# A nanobody against a bacterial PC4-domain protein

The target is a protein from Bacillota that contains a transcriptional coactivator p15 (PC4) C-terminal domain, and the sequence used here may be one domain of it. The binding site runs along its N-terminal strands and takes in a short turn and a loop from further down the chain.

Target sequence: MKDIQYEIVKEIAILSTSDSGYTKEINLISWNGKEPKYDIRSFSPNREKCGKGITLTEKEAGNLLASLKKELTQ

The binder is a 123-residue nanobody, numbered sequentially along its chain rather than by an antibody scheme.

Starting design: QVQLQESGGGLVQPGGSLRLSCAASGFTLEEYSMGWVRQAPGEGREWVSAIDNNGVGAYYADSVKGRFTIARDNVKNTLYLLMDSLKSDDTAVYYCARRPRVVRASGPADYYWGQGTQVTVSS

This is the structural model for those sequences.
Amino acid sequence: MKDIQYEIVKEIAILSTSDSGYTKEINLISWNGKEPKYDIRSFSPNREKCGKGITLTEKEAGNLLASLKKELTQ
Amino acid sequence: QVQLQESGGGLVQPGGSLRLSCAASGFTLEEYSMGWVRQAPGEGREWVSAIDNNGVGAYYADSVKGRFTIARDNVKNTLYLLMDSLKSDDTAVYYCARRPRVVRASGPADYYWGQGTQVTVSS
């Protein structure tokens, strides 16, 4: 348990994939055993490497959803 | 226990087609992002294609774009790679792979690979 750096509790989506196979993903991630948060970041194909990313609370993710829906459906 | 078993490889002439299958057991395939990795003799492993857990996003290496199609059947818990217009450069062992969800501070990530299926393209 204390050996785990992170756990993807739920895979949500791959948003895009680079030519090298890195994926930009949105997932629900528990970092260091902490409460899971929504997480947007890039991962290597084998997920041993990841880039910097953004965590979102449930409220922030909901606000993002509403904002993008408005922007992309106009 | 997690198991992945590839099949459908074989010998085919250039321009031919094959369909690879990967039967998954011990987990629900639609809950994970999955992919195909190939390894030619004397080469490292190359991710050829991947599909996200909802089937919307797909990745293809430049060398196979327009020729290969990844697909899955969630009812049969099976992943496919449809290969058209095969070239000699496609000769490799093809592995079905599940992307890990648990990454540890020390020790390996939780990888799952099948035993592979050989694809040979020769004129």

Every structure and outcome here is a computed prediction, not a laboratory measurement. In the starting model, the binder's CDR1 sits by target E11 and its CDR2 lies across the stretch from E11 to G21. CDR3 reaches both the target's first strand and its P45–E48 loop. The rounds form a ranked series of variants, each made from the best design so far and compared with it.

## The rim of CDR2 and the outer part of CDR3

In round 1, N53V with Y111D is predicted to render the binder more potent at binding the target. In CDR2, N53 hydrogen-bonds to the backbone of target E11. Valine gives up that bond but rests against both E11 and I12, a reasonable setting for a small nonpolar side chain. In CDR3, Y111 leans on target N46, whereas aspartate finds no lasting partner. Neither substitution can take the credit alone, and both are carried forward.

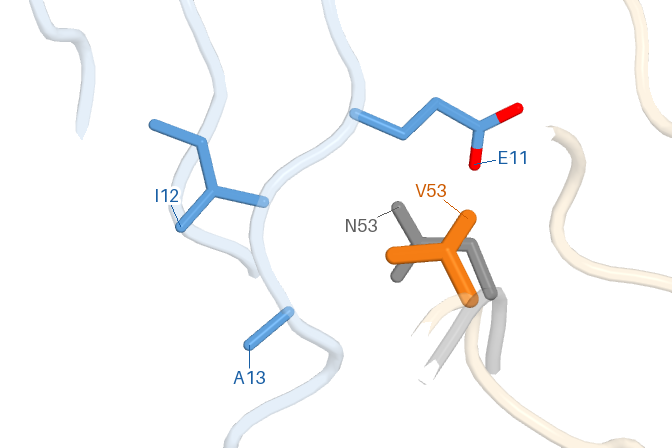
N53V beside target E11, I12 and A13, with the old side chain in gray, the new one in orange and target residues in blue. In every panel, a dashed line is a polar contact in that particular model; a bond that most other predictions lack is treated as absent in the text.

Round 2 combines V53E, Y59W and R104A, and computationally this binder compares very unfavorably with the best design so far. The model cannot place it reliably, so we can only reason from the old contacts. V53E puts an acid next to target E11. Y59W enlarges a residue that hydrogen-bonds to the backbone of target I14 and fits against I14, S16 and T17. R104A removes a positive charge that grazes target D3 and I4. Any of the three could contribute.

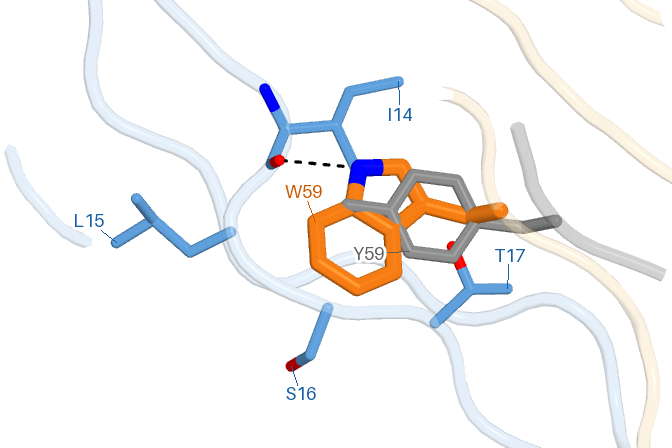
Y59W with target I14, L15, S16 and T17.

In round 3, the A105S variant shows essentially unchanged predicted binding. The CDR3 alanine only brushes target D3, while serine pairs with it backbone to backbone. Binder D52 and Y59 also gain hydrogen bonds to the target backbone, but framework residue K65 loses its salt bridge to target D19. These changes may simply offset one another, and alanine stays.

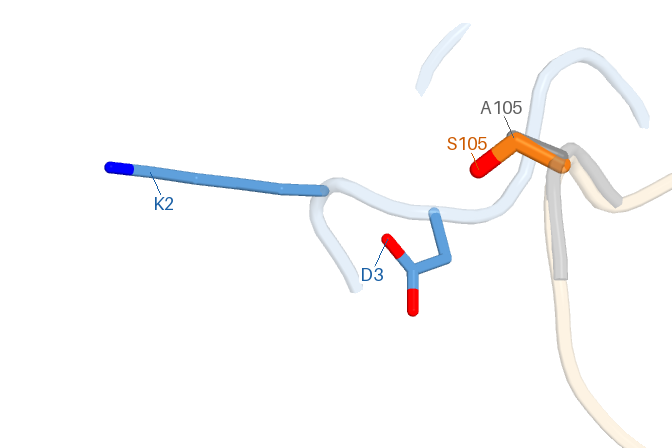
A105S near target K2 and D3.

Round 4 makes N54T, with no appreciable effect on affinity expected. Asparagine and threonine both skim target I12 and A13 from the rim of CDR2, so there seems little to choose between them. Much the same exchange occurs elsewhere as in round 3, with bonds gained to the backbone of target I14 and L15 and the salt bridge to D19 lost. The substitution is not kept.

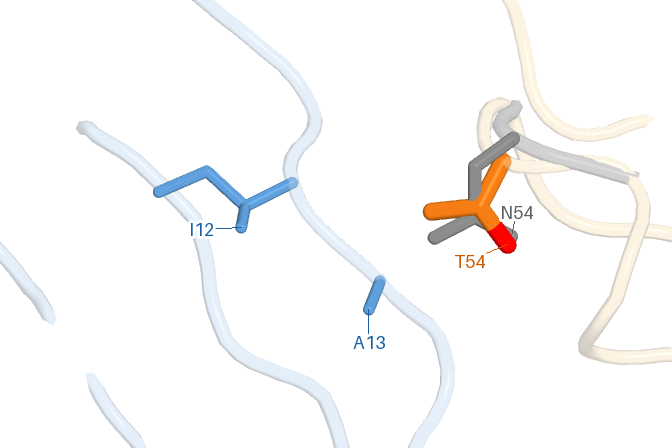
N54T next to target I12 and A13.

## The middle of the site, around target E11, I14 and E25

In round 5, predicted affinity after R99K stands below that of the best design so far. R99, at the base of CDR3, forms a salt bridge with target E25 and lies against target R47 despite their like charges. Lysine keeps both contacts, and binder D111 even gains a hydrogen bond to target N46, so the contacts alone do not explain the drop. Arginine's flat guanidinium group may fit between an acid and another arginine better than lysine's amine does. R99 stays.

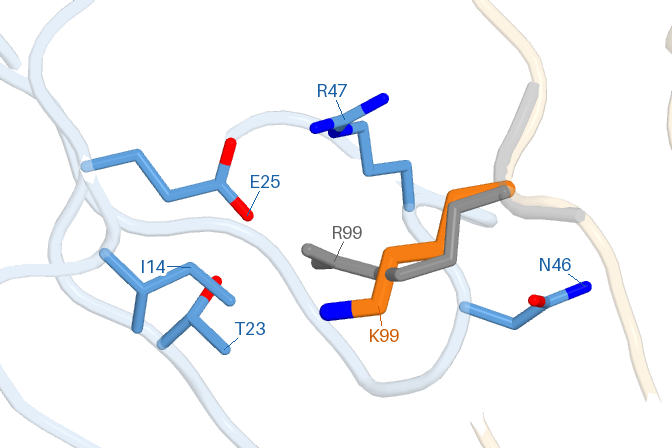
R99K among target I14, T23, E25, N46 and R47.

The D52A variant of round 6 is predicted to bind the target far worse. In CDR2, D52 sits against target I14, and with alanine there the model finds no dependable binding arrangement. That is a large penalty for a modest contact. Perhaps the aspartate also shapes the CDR2 turn or offers a polar partner to the target's backbone, jobs a methyl group would do poorly.

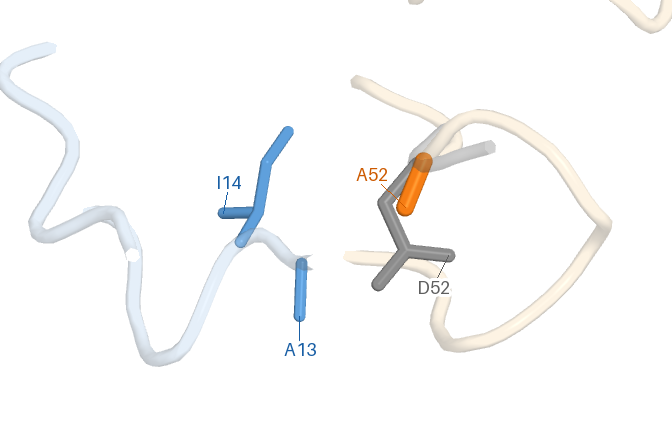
D52A beside target A13 and I14.

In round 7, D52Q, V53T and R101Q together render the binder far less potent in the prediction. No trustworthy complex emerges. The CDR2 substitutions lengthen the residue against target I14 and add a hydroxyl beside I12. In CDR3, R101 pairs its backbone with target I8, lies along I8 and E11, and forms a salt bridge with E11 that glutamine cannot make. The damage cannot be assigned to any one change.

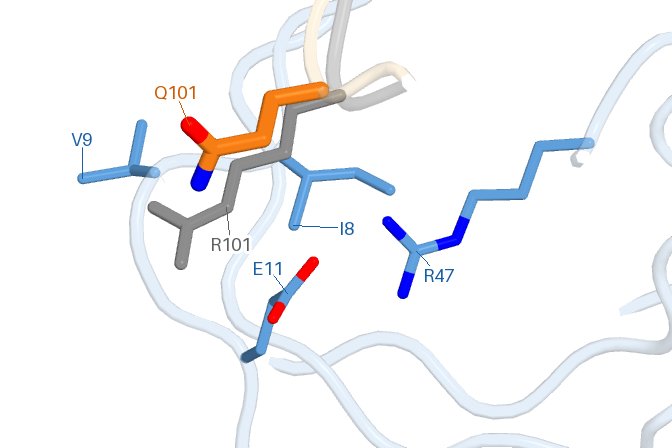
R101Q with target I8, V9, E11 and R47.

Round 8 pairs Y59M with R101W, and computed binding compares very poorly with that of the best design so far. Methionine lacks the ring and hydroxyl that Y59 presents to target I14–T17. Tryptophan puts a broad, neutral ring where a flexible cation meets target I8 and E11. Either could be disruptive, but the variant's position is too uncertain to tell.

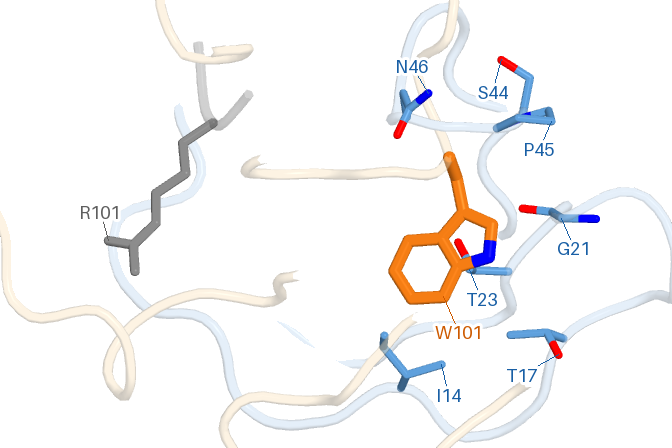
R101W, with the variant laid onto the earlier design's pose and target I14, T17, G21, T23 and S44–N46 drawn.

In round 9, the Y59R variant shows much poorer predicted binding. This isolates position 59, and the model again fails to settle on a complex. Arginine is long and can donate hydrogen bonds, yet it does not stand in for tyrosine. The likely reading is that the surface formed by target I14, S16 and T17 suits a rigid ring that holds a hydroxyl near the I14 backbone.

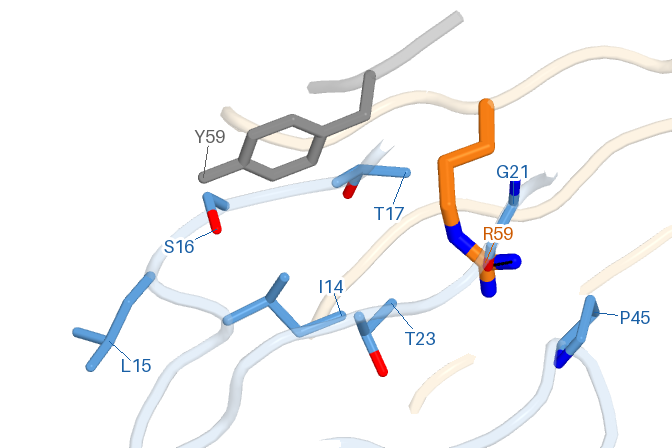
Y59R with target I14–T17, G21, T23 and P45.

Round 10 makes Y32S, and the expected effect on affinity is detrimental. Y32 in CDR1 has only a glancing contact with target E11, yet the serine variant cannot be placed with confidence. Direct contacts do not account for this. The ring may help support the binder's own loops, and it is retained.

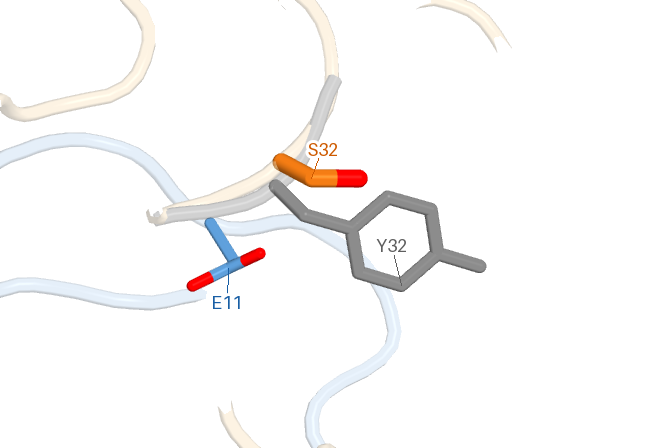
Y32S near target E11.

In round 11, modelled affinity after R99E stands far below that of the best design so far. There is no reliable structure to inspect, but the charge reversal replaces the salt-bridge partner of target E25 with another acid. One might expect nearby target R47 to welcome a glutamate. The result suggests that E25 matters more, which also fits the milder loss with lysine.

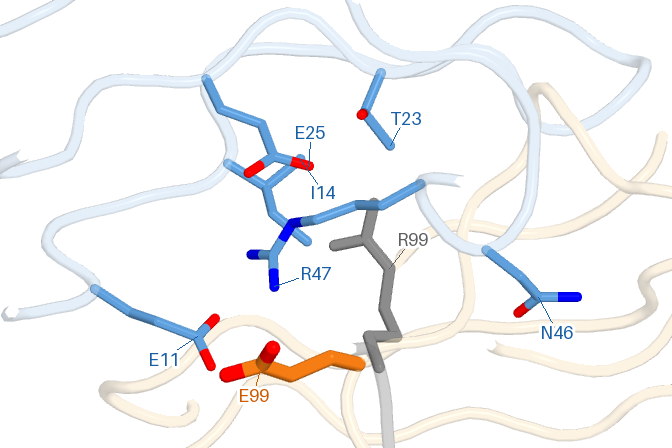
R99E, with the variant laid onto the earlier design's pose, among target E11, I14, T23, E25, N46 and R47.

## The target's first strand and the neighboring contacts

Round 12, still built on the round 1 design, introduces L29F, N54D and V103G, and this variant is predicted to bind the target far better. Position 29 in CDR1 makes no persistent target contact with either side chain, and position 54 loses its faint touch on target I12 and A13. In CDR3, V103 pairs its backbone with target Q5 and Y6 and leans on Y6, whereas glycine keeps only the backbone bond to Y6.

Elsewhere, binder W47 meets target P45, and binder D52 and R101 gain hydrogen bonds to the backbones of target I14 and I8, respectively. R101 loses its salt bridge to target E11, and binder W113 leaves target N46. Glycine's flexibility may let CDR3 settle differently, though this round cannot separate the substitutions. All three are carried forward.

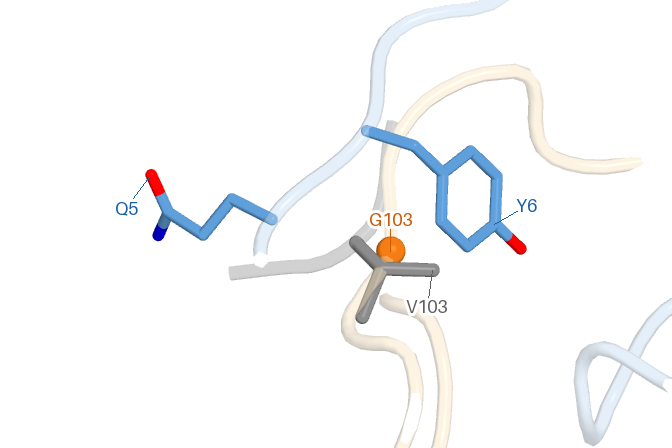
V103G alongside target Q5 and Y6.

In round 13, R101W alone is predicted to render the binder far less potent. In the best design so far, R101 hydrogen-bonds to the backbone of target I8 and V9 and lies against I8 and E11. Tryptophan leaves the complex poorly defined. Since the E11 salt bridge is already absent, arginine's value here probably lies in its slender reach and its ability to donate hydrogen bonds to backbone carbonyls.

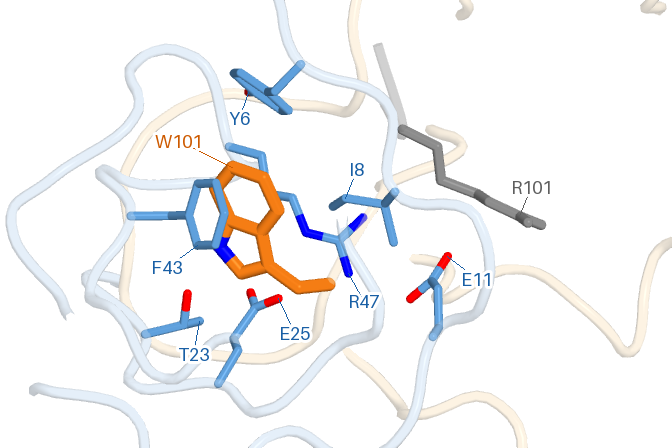
R101W, with the variant laid onto the earlier design's pose, among target Y6, I8, E11, T23, E25, F43 and R47.

Round 14 makes A105L, and computationally this binder compares favorably with the best design so far. By now A105 pairs its backbone with target I4 and rests against that residue. Leucine keeps both interactions, and binder D52 picks up a contact with target A13. The larger aliphatic side chain plausibly covers more of the hydrophobic surface around I4. L105 is carried forward.

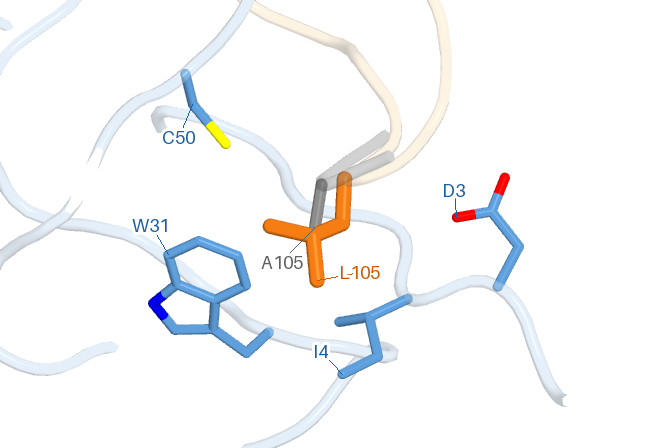
A105L with target D3, I4, W31 and C50.

In round 15, the variant with D52F and R101W shows much poorer predicted binding. D52 now touches target A13 and I14 and hydrogen-bonds to the I14 backbone, a setting that seems ill suited to a bulky nonpolar ring. The model offers no convincing complex. Since R101W is already very damaging by itself, this says little about phenylalanine at 52.

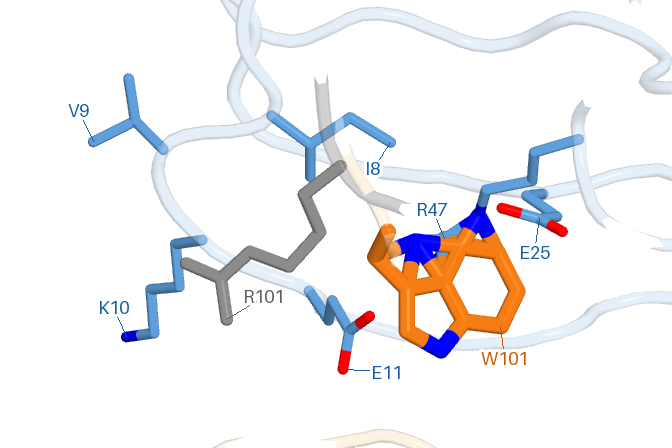
R101W with target I8–E11, E25 and R47.

Round 16 combines D52R, Y59S and L105I, and the expected effect on affinity is strongly detrimental. The CDR2 substitutions reverse a charge and remove a ring at the positions that bond to the backbone of target I14. Isoleucine keeps position 105 hydrophobic but brings a branch closer to the backbone that pairs with target I4. With the binding geometry unresolved and CDR2 so altered, L105I cannot be judged separately.

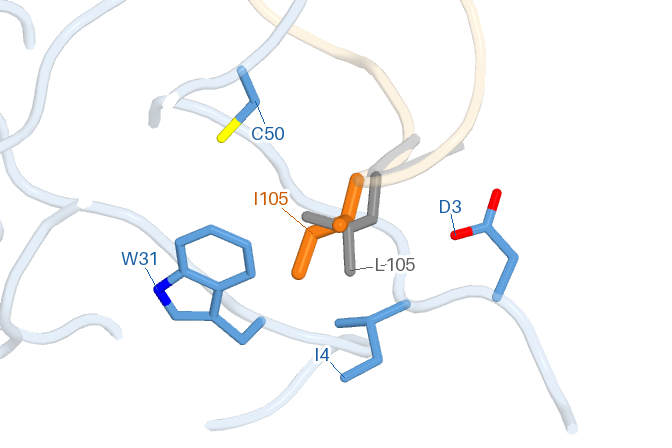
L105I with target D3, I4, W31 and C50.

In round 17, computed affinity after D52S, P100D and S106Y stands far below that of the best design so far. Serine shortens the residue facing target A13 and I14. In CDR3, P100 nestles against target N46 and R47 and bonds to R47 through its backbone, while S106 hydrogen-bonds to target D3. Losing proline could loosen the loop, and tyrosine could crowd D3, but the model gives no firm placement to check either idea.

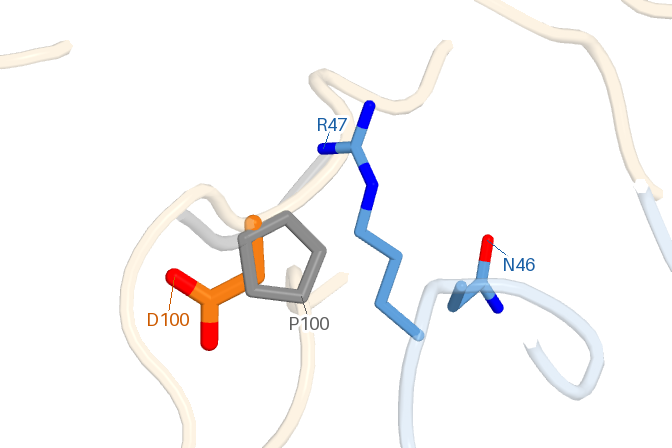
P100D beside target N46 and R47.

The round 18 variant, S33N with R99T, is predicted to bind the target far worse. In CDR1, the small S33 hydrogen-bonds to both target E11 and R47, and asparagine may not fit the same space. Threonine at 99 has neither the charge nor the length for a salt bridge to target E25. The binder's placement is again uncertain. The loss agrees with the other results at 99, although S33N may share the blame.

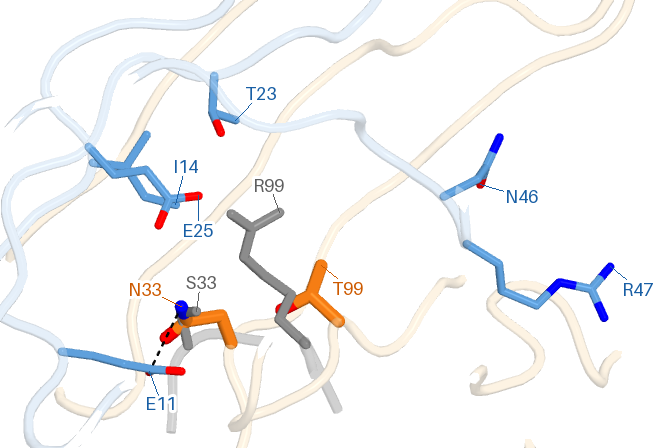
R99T and S33N among target E11, I14, T23, E25, N46 and R47.

In round 19, G103V is predicted to render the binder far less potent at binding the target. Valine regains its backbone bond to target Q5 and its contact with Y6, and binder V102 now touches target I4. The cost appears further along the loop. Binder R104 leaves target Q5, and L105 loses both its backbone bond and its packing with target I4, pairing with D3 instead.

This reversal isolates position 103 and supports a substantial role for glycine in round 12. Glycine probably permits a backbone shape that lines L105 up with I4, which seems to outweigh valine's local contacts. G103 stays.

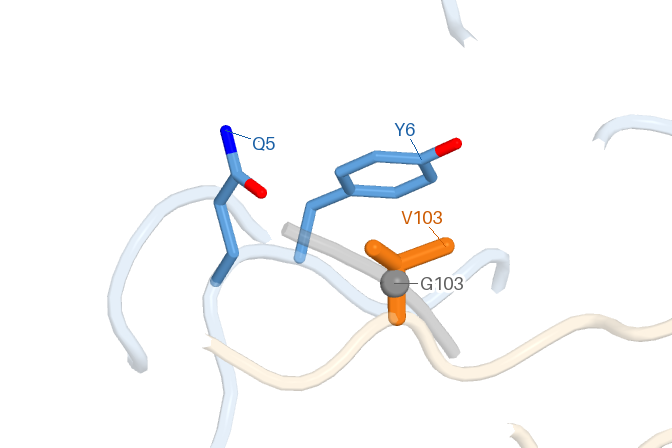
G103V alongside target Q5 and Y6.

## The whole interface

The best design overall is the one from round 14. It differs from the start by L29F, N53V, N54D, V103G, A105L and Y111D. It is predicted to bind far better than the starting design, with moderate confidence in the modelled interface.

Final design: QVQLQESGGGLVQPGGSLRLSCAASGFTFEEYSMGWVRQAPGEGREWVSAIDVDGVGAYYADSVKGRFTIARDNVKNTLYLLMDSLKSDDTAVYYCARRPRVGRLSGPADDYWGQGTQVTVSS

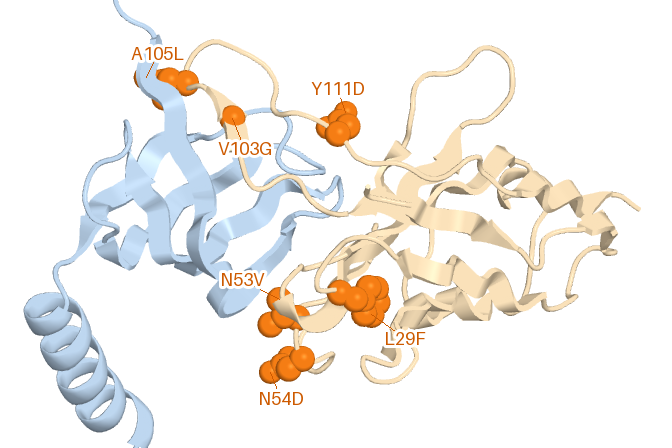
The whole final complex, with the target in pale blue, the binder in pale orange and side chains that differ from the start as orange spheres.

Along the target's first strand, the predictions favor a CDR3 that pairs backbone to backbone, with binder positions 101, 103 and 105 opposite target I8, Y6 and I4. They prefer arginine at 101 over a bulky ring, glycine at 103 over valine, and leucine at 105 over alanine. Binder R104 and S106 add polar contacts to target D3, though neither is varied alone.

In the middle of the site, they favor arginine at 99 facing target E25, aspartate at 52 by the I14 backbone, and tyrosine at 59 across I14, S16 and T17. Tyrosine is also preferred to serine at 32, despite little direct contact. Binder S33, V53 and P100 complete the surface against target E11 and R47, but the evidence for them comes only from combined substitutions. Position 54, on the rim, appears more tolerant.

The predictions argue against shortening R99 or reversing its charge, trimming D52 to alanine, trading the Y59 ring for a flexible cation, and putting tryptophan at 101. They also caution against judging a residue by its own contacts alone: at 103 they favor the residue that touches the target less, apparently because it lets the rest of the loop fit.